# Nanobody mutations against a Chloroflexia methyltransferase

The target is methylated-DNA--protein-cysteine methyltransferase from a Chloroflexia bacterium.

Target sequence: MSAIAEAPREPPPVSFPRRDRVWYTRIESPIGPLILAATPEGLREIEFAKSMTEEMFGARLRERGAEPVRVERILDAVPGVRPHLEHAAAELREYFSGQRARFDVPLDWGAMAPFQRAVLEATAAVPFGHLETYAGIARKIGKPGATRAVGNALGRNPIPVIVPCHRVIRSDASIGGYTGGLEIKQQLLSLEGVMLA

Starting nanobody, numbered sequentially along the chain: QVQLQESGGGLVQPGGSLTLSCAASGYALSNRRVGWFRQAPGKENEGVAAITVVLGYPTYADSVKGRFTISRDNAKDTVYLRMNSLKPEDTAIYYCASRLSYGRDLKKYDYWGQGTQVTVSS

Backbone model:
């Protein structure tokens, strides 16, 4: 352990950070195929893969500055990543079979704007079988005027299902939007014992 | 009143097939997990198959995988167990049971049918 002394200022050579490597694979689920993506830090993304191919997902990761690594099976992932993919897949199976209400898999939030991070963390705290409103999330993060911005942040939720944006609805109790489609949102709420009028 | 009713049991030869039905009355199955359990003479009750109804997501005991299929008909509030390649050791009283897919205890079934006898013998 040591303090790093600040060196005198000369212009350094241009250096670019190395791309994050992101391992991903496709799994089957009762809500359609899913792509799970993980790093050594944890589960990074879940993508609804009905119309999103693995090639398209890889291209999107590359566009965002990551190095995509597709694996055919979870056991083919490197040892530092494999447990996260295994853990996520197992916990999702338990959730879909009505045998799990809370997820324990470590999440890799990545680099994320503070507002979006705050929204997703407040959303992650919404318990199984409970609802919150977009306005309620805005209040919980100390930004009560930011209801529309909360909706936009939830639309960019990288880890749906596990970060439970499906539990966030409009103040008039209407369902609101969902990136995976309203049918999936309705199915997840029904699994959790929530029926909207 | 809230009830589950099994039907479709009977006598069948080894290698034969049966389909059991579990019909709900007094409530919808859509937010429930429905399981089939069986109790053979002198044995403990064991889980056979279950389905998360809203998702149509099945699970099976190892002893019946590949031979039994659980399914649902949401319009009829009915769950089915199709049993193929039946063996004498499948002889049992078969019960359907349901629980909410939510709440404090995600493992305890709270509604049970009366059971239907399945006998596999030559």
């Amino acid at each position: 352990m040591s303090a790093i002394a600040e060196a005198p200022r000369e212009p350094p050579p241009v250096s670019f950070p190395r791309r994050d490597r992101v391992w991903y694979t496709r799994i089957e689920s009762p809500i359609g195929p899913l792509i799970l993506a993980a790093t050594p830090e944890g589960l990074r993304e879940i993508e609804f893969a009905k119309s999103m191919t693995e090639e398209m997902f890889g291209a999107r990761l590359r566009e965002r500055g990551a190095e995509p690594v597709r694996v055919e099976r979870i056991l083919d992932a490197v040892p530092g990543v494999r447990p996260h993919l295994e853990h996520a897949a197992a916990e999702l199976r338990e959730y879909f079979s009505g045998q799990r209400a809370r997820f324990d898999v470590p999440l890799d939030w990545g680099a994320m704007a503070p507002f979006q991070r705050a929204v997703l963390e407040a959303t992650a705290a919404v318990p199984f079988g409970h609802l919150e409103t977009y306005a309620g999330i805005a209040r919980k993060i100390g930004k009560p005027g930011a209801t529309r911005a909360v909706g936009n942040a939830l639309g960019r939720n990288p880890i749906p299902v596990i970060v439970p944006c499906h539990r966030v609805i409009r103040s008039d109790a209407s369902i609101g939007g969902y990136t995976g489609g309203l049918e999936i949102k309705q199915q997840l709420l029904s699994l959790e014992g929530v029926m909207l009028a | 009143q809230v009830q589950l009713q099994e039907s479709g049991g009977g006598l069948v030869q080894p290698g034969g097939s049966l389909t059991l039905s579990c019909a709900a009355s007094g409530y919808a199955l859509s937010n429930r997990r429905v399981g089939w359990f069986r109790q053979a003479p002198g044995k403990e009750n064991e889980g056979v198959a279950a389905i998360t109804v809203v998702l149509g997501y099945p699970t099976y005991a190892d002893s019946v995988k590949g031979r039994f299929t659980i399914s649902r008909d949401n319009a009829k509030d009915t769950v089915y167990l199709r049993m193929n390649s039946l063996k004498p050791e499948d002889t049992a009283i078969y019960y359907c049971a349901s629980r909410l897919s939510y709440g404090r205890d995600l493992k305890k079934y709270d509604y049970w049918g009366q059971g239907t006898q399945v006998t596999v013998s030559s």

All structures and binding outcomes here come from computed predictions, not measurements.

## N31→R + Y102→N

In the starting nanobody, our first reference, N31 in CDR1 grazes target S190, and Y102 in CDR3 lies against target F128, E192 and G193. Mutating both is predicted to impair binding severely. The mutant has no reliable docked structure and is dropped. Lost aromatic packing could contribute, but neither mutation is tested alone.

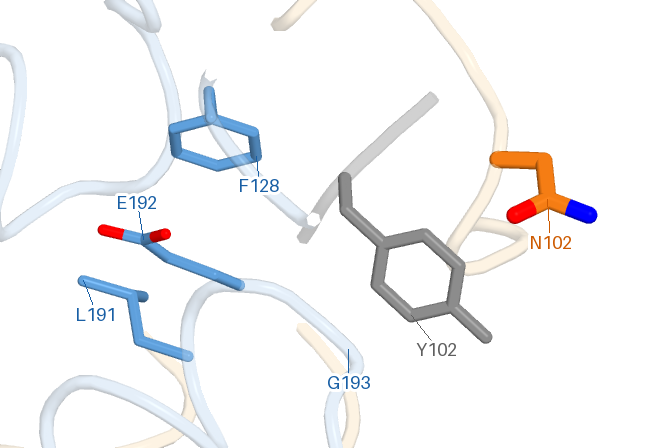
Y102→N overlaid on the reference pose near target F128, E192 and G193, with the old side chain gray, the new one orange and target residues blue. Dashes in these pictures mark polar contacts in a single prediction; the description keeps to bonds found in a majority of the models.

## S30→Y + T52→V + S101→L + Y102→N

Binder S30 skims target S190, T52 hydrogen-bonds to the backbone of target F96 and S97, and S101 packs against target L191 and bonds to its backbone. Y102 covers target F128, E192 and G193. Benchmarked against the reference, this mutant ranks higher for predicted binding and replaces it.

Y30 now packs against and hydrogen-bonds to target S190. V52 rests on target S97, L101 on L191, and N102 on F128 and G193. Nonpolar packing may outweigh the lost backbone bonds, though the credit is shared. Y102→N is evidently tolerable in this company.

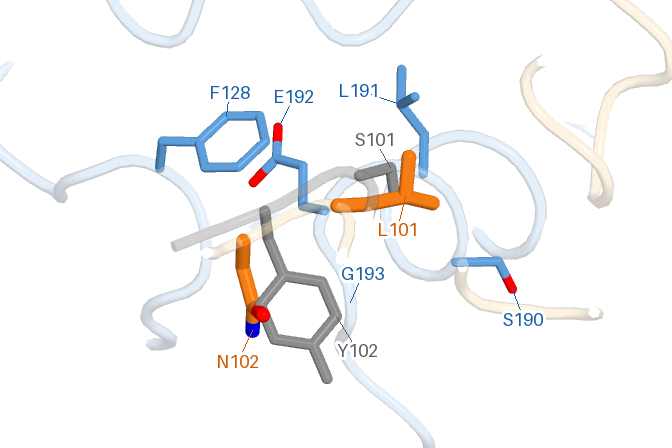
Y102→N and S101→L beside target F128, L191, E192 and G193.

## Y30→S + V52→T + G56→N + N102→Y

Binder Y30 engages target S190, V52 touches S97, and N102 meets F128 and G193, while G56 has no stable contact. The mutant is expected to show weaker binding than the reference, which stays.

S30 loses the target and N56 does not engage it. T52 regains its bond to the target F96 backbone, and Y102 touches E192 and G193. Since L101 remains, that leucine seems insufficient to preserve the earlier gain, although N56 could carry its own cost.

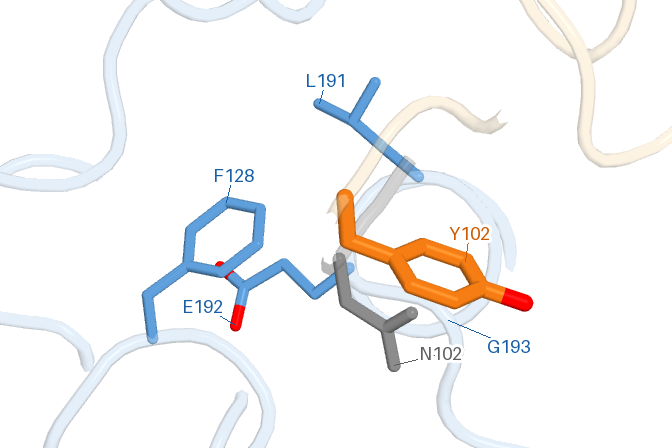
N102→Y near target F128, E192 and G193.

## Y30→S + R33→H

Binder Y30 bonds to target S190, while R33 bonds to the target S97 backbone and leans on Q99. This pair makes no real difference to predicted binding, and the reference is kept.

S30 again loses contact, but H33 preserves the S97 bond and packs against target G98, and binder V52 picks up target L191. Y30 therefore looks dispensable, unless the new contacts offset its loss. Histidine can donate a hydrogen bond, which may let it stand in for arginine.

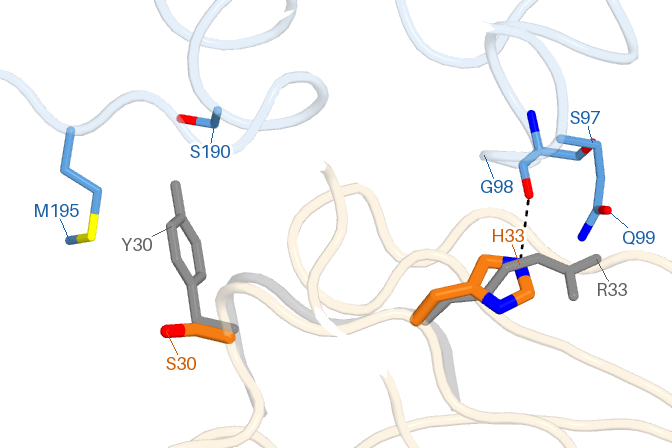
R33→H and Y30→S with target S97, G98, Q99 and S190.

## V52→Y + Y57→W + L101→I + N102→A

Binder V52 touches target S97, and Y57 spans target P30, F96 and S97. In CDR3, L101 meets target L191, and N102 meets F128 and G193. Against the reference, the mutant ranks far lower for predicted binding and is discarded.

No dependable pose emerges. Enlarging two CDR2 side chains that share target S97 may crowd that surface, but the CDR3 mutations could also be responsible.

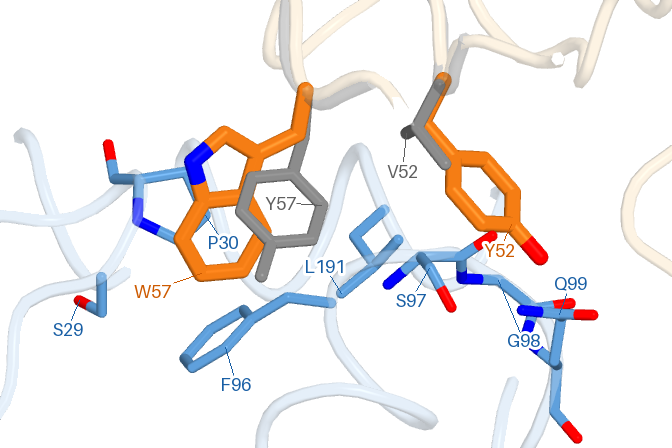
Y57→W and V52→Y superimposed on the reference pose near target P30, F96 and S97.

## N31→R + V54→F

Binder N31 has no lasting contact here, and V54 touches only target S190. The mutant is predicted to show stronger binding than the reference, and takes its place.

R31 hydrogen-bonds to target S190 and packs against M195. F54 spreads over target Q187, S190 and L191, while binder L55 gives up Q187 and L191 and binder Y57 gains target R93. The ring plausibly covers this helix face better than valine, and arginine adds reach. N31→R also appeared in the first mutant, so its effect seems to depend on the accompanying residues.

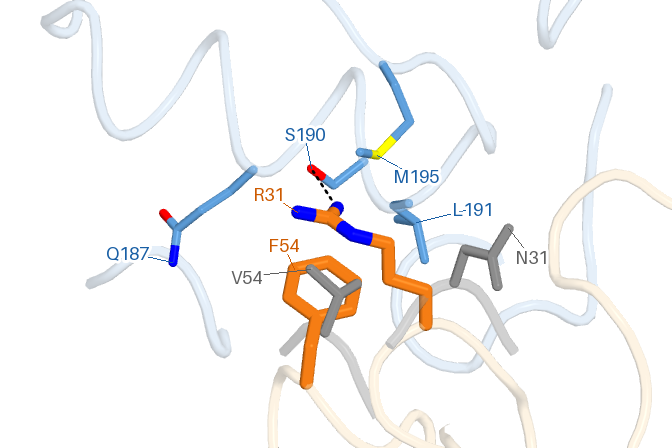
V54→F and N31→R against target Q187, S190, L191 and M195.

## F54→K + Y57→N

Binder F54 covers target Q187, S190 and L191, and Y57 covers target P30, R93, F96 and S97. These mutations are predicted to impair binding drastically and are not kept. The complex cannot be modelled with confidence. Replacing both rings with polar side chains likely removes much of CDR2's hydrophobic packing.

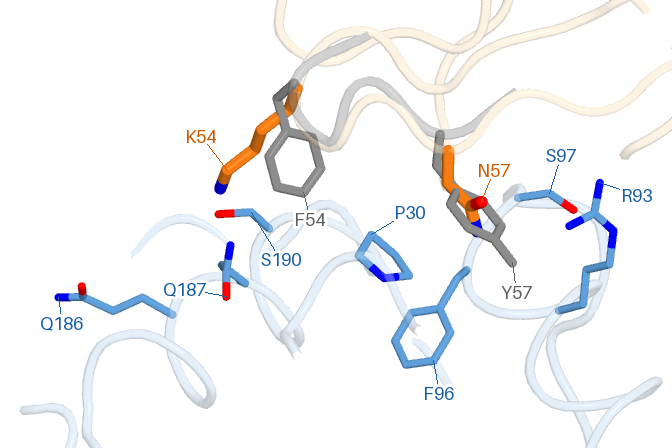
Y57→N and F54→K placed on the reference pose near target P30, F96, Q187 and S190.

## F54→Y + P58→E

Binder F54 sits on target Q187, S190 and L191, whereas P58 makes no steady contact. Compared with the reference, the mutant ranks much lower for predicted binding and is set aside.

Its placement on the target is uncertain. The added hydroxyl may fit poorly, or losing proline may loosen CDR2, so this does not rule out tyrosine alone.

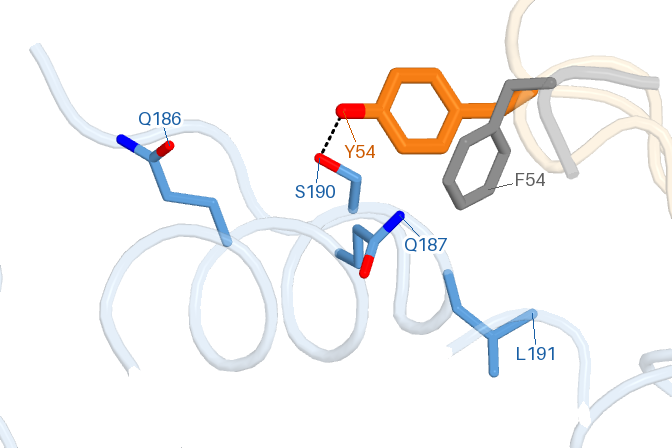
F54→Y near target Q186, Q187, S190 and L191.

## R33→Y + F54→Q + L55→F + T59→I

Binder R33 hydrogen-bonds to the target S97 backbone and to Q99, and packs along G98 and Q99. F54 covers target Q187, S190 and L191, L55 touches target P30, and T59 brushes S97 and Q99. The mutant is expected to show far weaker binding than the reference, which stands.

No trustworthy pose results. Disturbing both the polar contacts of R33 and the ring packing of F54 is a plausible cause, though the four mutations cannot be separated.

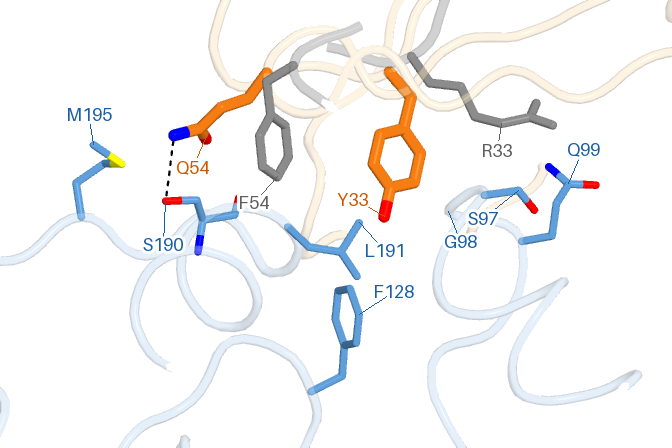
R33→Y and F54→Q with target S97, Q99, S190 and L191.

## T59→V + L101→E

Binder T59 only grazes target S97 and Q99, while L101 packs against target L191. The pair sharply impairs computed binding and is rejected. The modelling finds no convincing arrangement. T59→V is a small change at the margin, so the likelier cause is a negative charge pressed against a leucine.

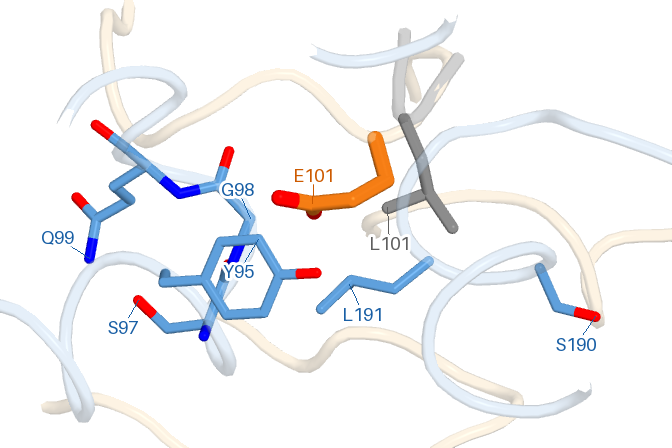
L101→E overlaid on the reference pose near target G98, S190 and L191.

## R33→F + F54→L

Binder R33 bonds to the target loop at S97 and Q99, and F54 lies on the helix at Q187, S190 and L191. Benchmarked against the reference, this mutant ranks far lower for predicted binding and goes no further.

Its docking is unreliable. Phenylalanine cannot supply the side-chain hydrogen bonds of arginine, and leucine offers less surface than the ring it replaces; either could matter.

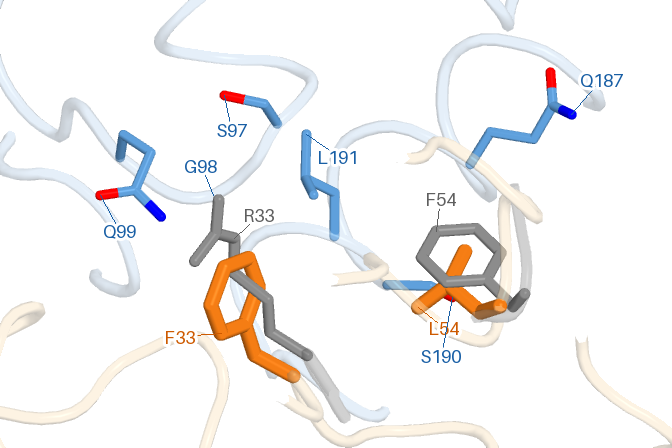
R33→F and F54→L beside target S97, Q99, Q187 and L191.

## G103→A + R104→P

Neither G103 nor R104, both in the binder's CDR3, contacts the target consistently. The mutant is expected to show stronger binding than the reference, and becomes the new one.

A103 and P104 also stay off the target, and binder N102 loses a hydrogen bond to the target G193 backbone. Contacts do not explain the gain. Removing glycine and adding proline may stiffen CDR3 in a favorable shape.

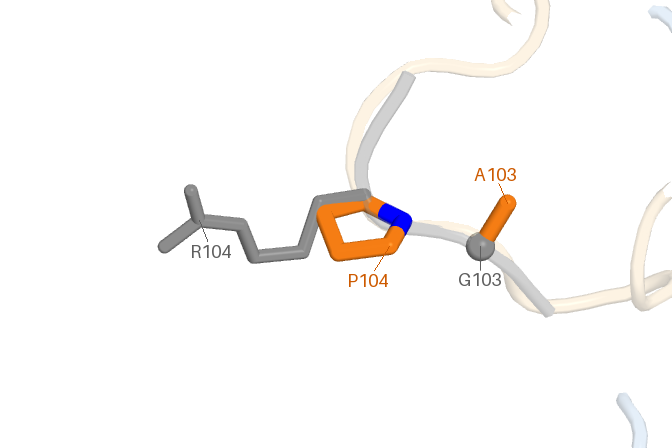
G103→A and R104→P, with no target residue near enough to draw.

## R31→N + L101→N

Binder R31 bonds to target S190 and lies on M195, while L101 rests on target L191. Together the mutations are predicted to impair binding greatly, so the reference is unchanged.

N31 loses the S190 bond and only brushes M195. N101 still touches L191, but a polar amide is likely a poor partner for leucine. Keeping a contact does not guarantee keeping its value.

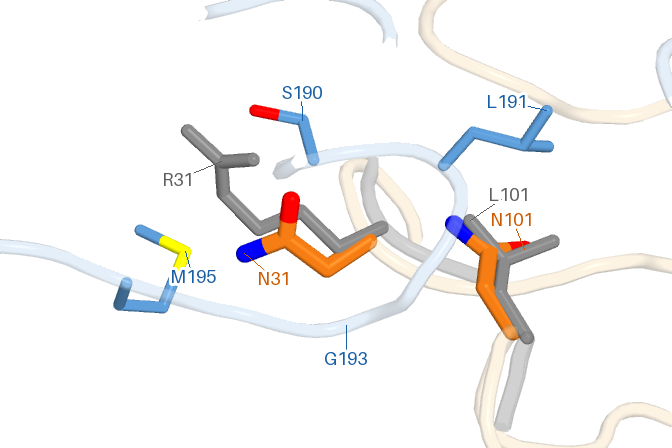
L101→N and R31→N near target S190, L191 and M195.

## A28→S + R31→N + F54→L + G56→D

Binder A28 and G56 have no stable contacts. R31 engages target S190 and M195, and F54 covers Q187, S190 and L191. Set against the reference, the mutant ranks lower for predicted binding and is not adopted.

S28, N31 and D56 make no steady contact. L54 touches only target S190, while binder L55 recovers Q187 and L191, perhaps cushioning the loss. This milder decline, despite the shared R31→N and F54→L, hints that L101→N and R33→F drove much of the steeper earlier drops.

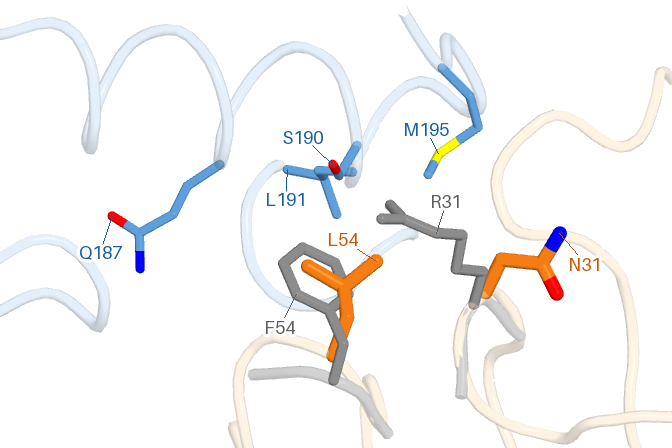
F54→L and R31→N with target Q187, S190, L191 and M195.

## R31→M + V52→N

Binder R31 contacts target S190 and M195, and V52 nestles against target S97 and L191. The mutant is predicted to show much weaker binding than the reference, which is retained.

No credible pose is found. Methionine cannot reproduce arginine's hydrogen bond, and asparagine puts a polar group beside target L191; both may contribute.

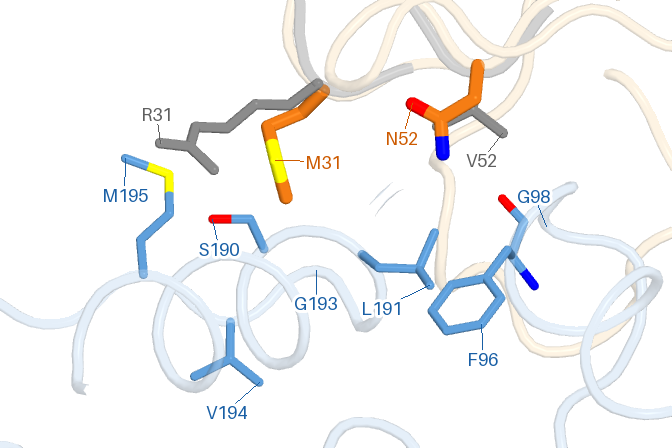
R31→M and V52→N laid onto the reference pose near target F96, S190, L191 and M195.

## The final design and what the target favors

The best design carries S30→Y + N31→R + T52→V + V54→F + S101→L + Y102→N + G103→A + R104→P. Its predicted binding is far better than the start's, with a confidently modelled interface.

Final sequence: QVQLQESGGGLVQPGGSLTLSCAASGYALYRRRVGWFRQAPGKENEGVAAIVVFLGYPTYADSVKGRFTISRDNAKDTVYLRMNSLKPEDTAIYYCASRLLNAPDLKKYDYWGQGTQVTVSS

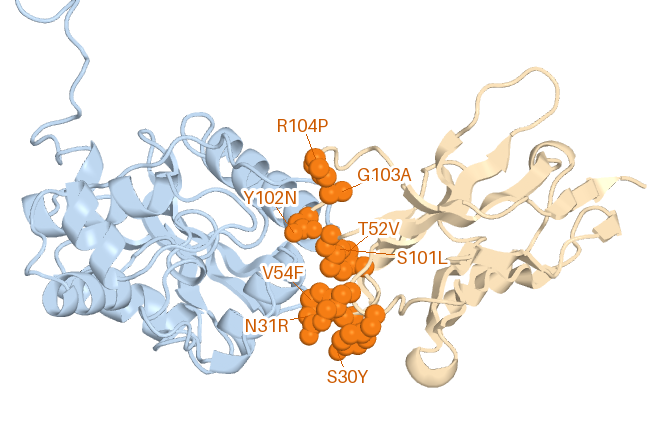
The final complex, with the target pale blue, the binder pale orange and the mutated side chains as orange spheres.

The predictions favor nonpolar cover for target L191 and its helix: binder V52, F54 and L101. Binder R31 extends this patch by bonding to target S190 and packing on M195. Around target P30, F96 and S97, they favor keeping binder L55 and the aromatic Y57.

The target's S97–Q99 stretch appears to want hydrogen-bond donors. Binder R33 bonds to the S97 backbone, as histidine also can, and binder R99 bonds to the G98 backbone. Binder L106, never varied, packs on target Q99, R100 and A101. Binder N102 touches target G193 and needs no ring in this context, while A103 and P104 may help through loop shape.

Mutants with polar or charged replacements for V52, F54 or L101, with phenylalanine or tyrosine at 33, or with extra bulk at both 52 and 57 all fare worse in the predictions. Each includes other mutations, so these are combinations to avoid rather than proof against any single residue.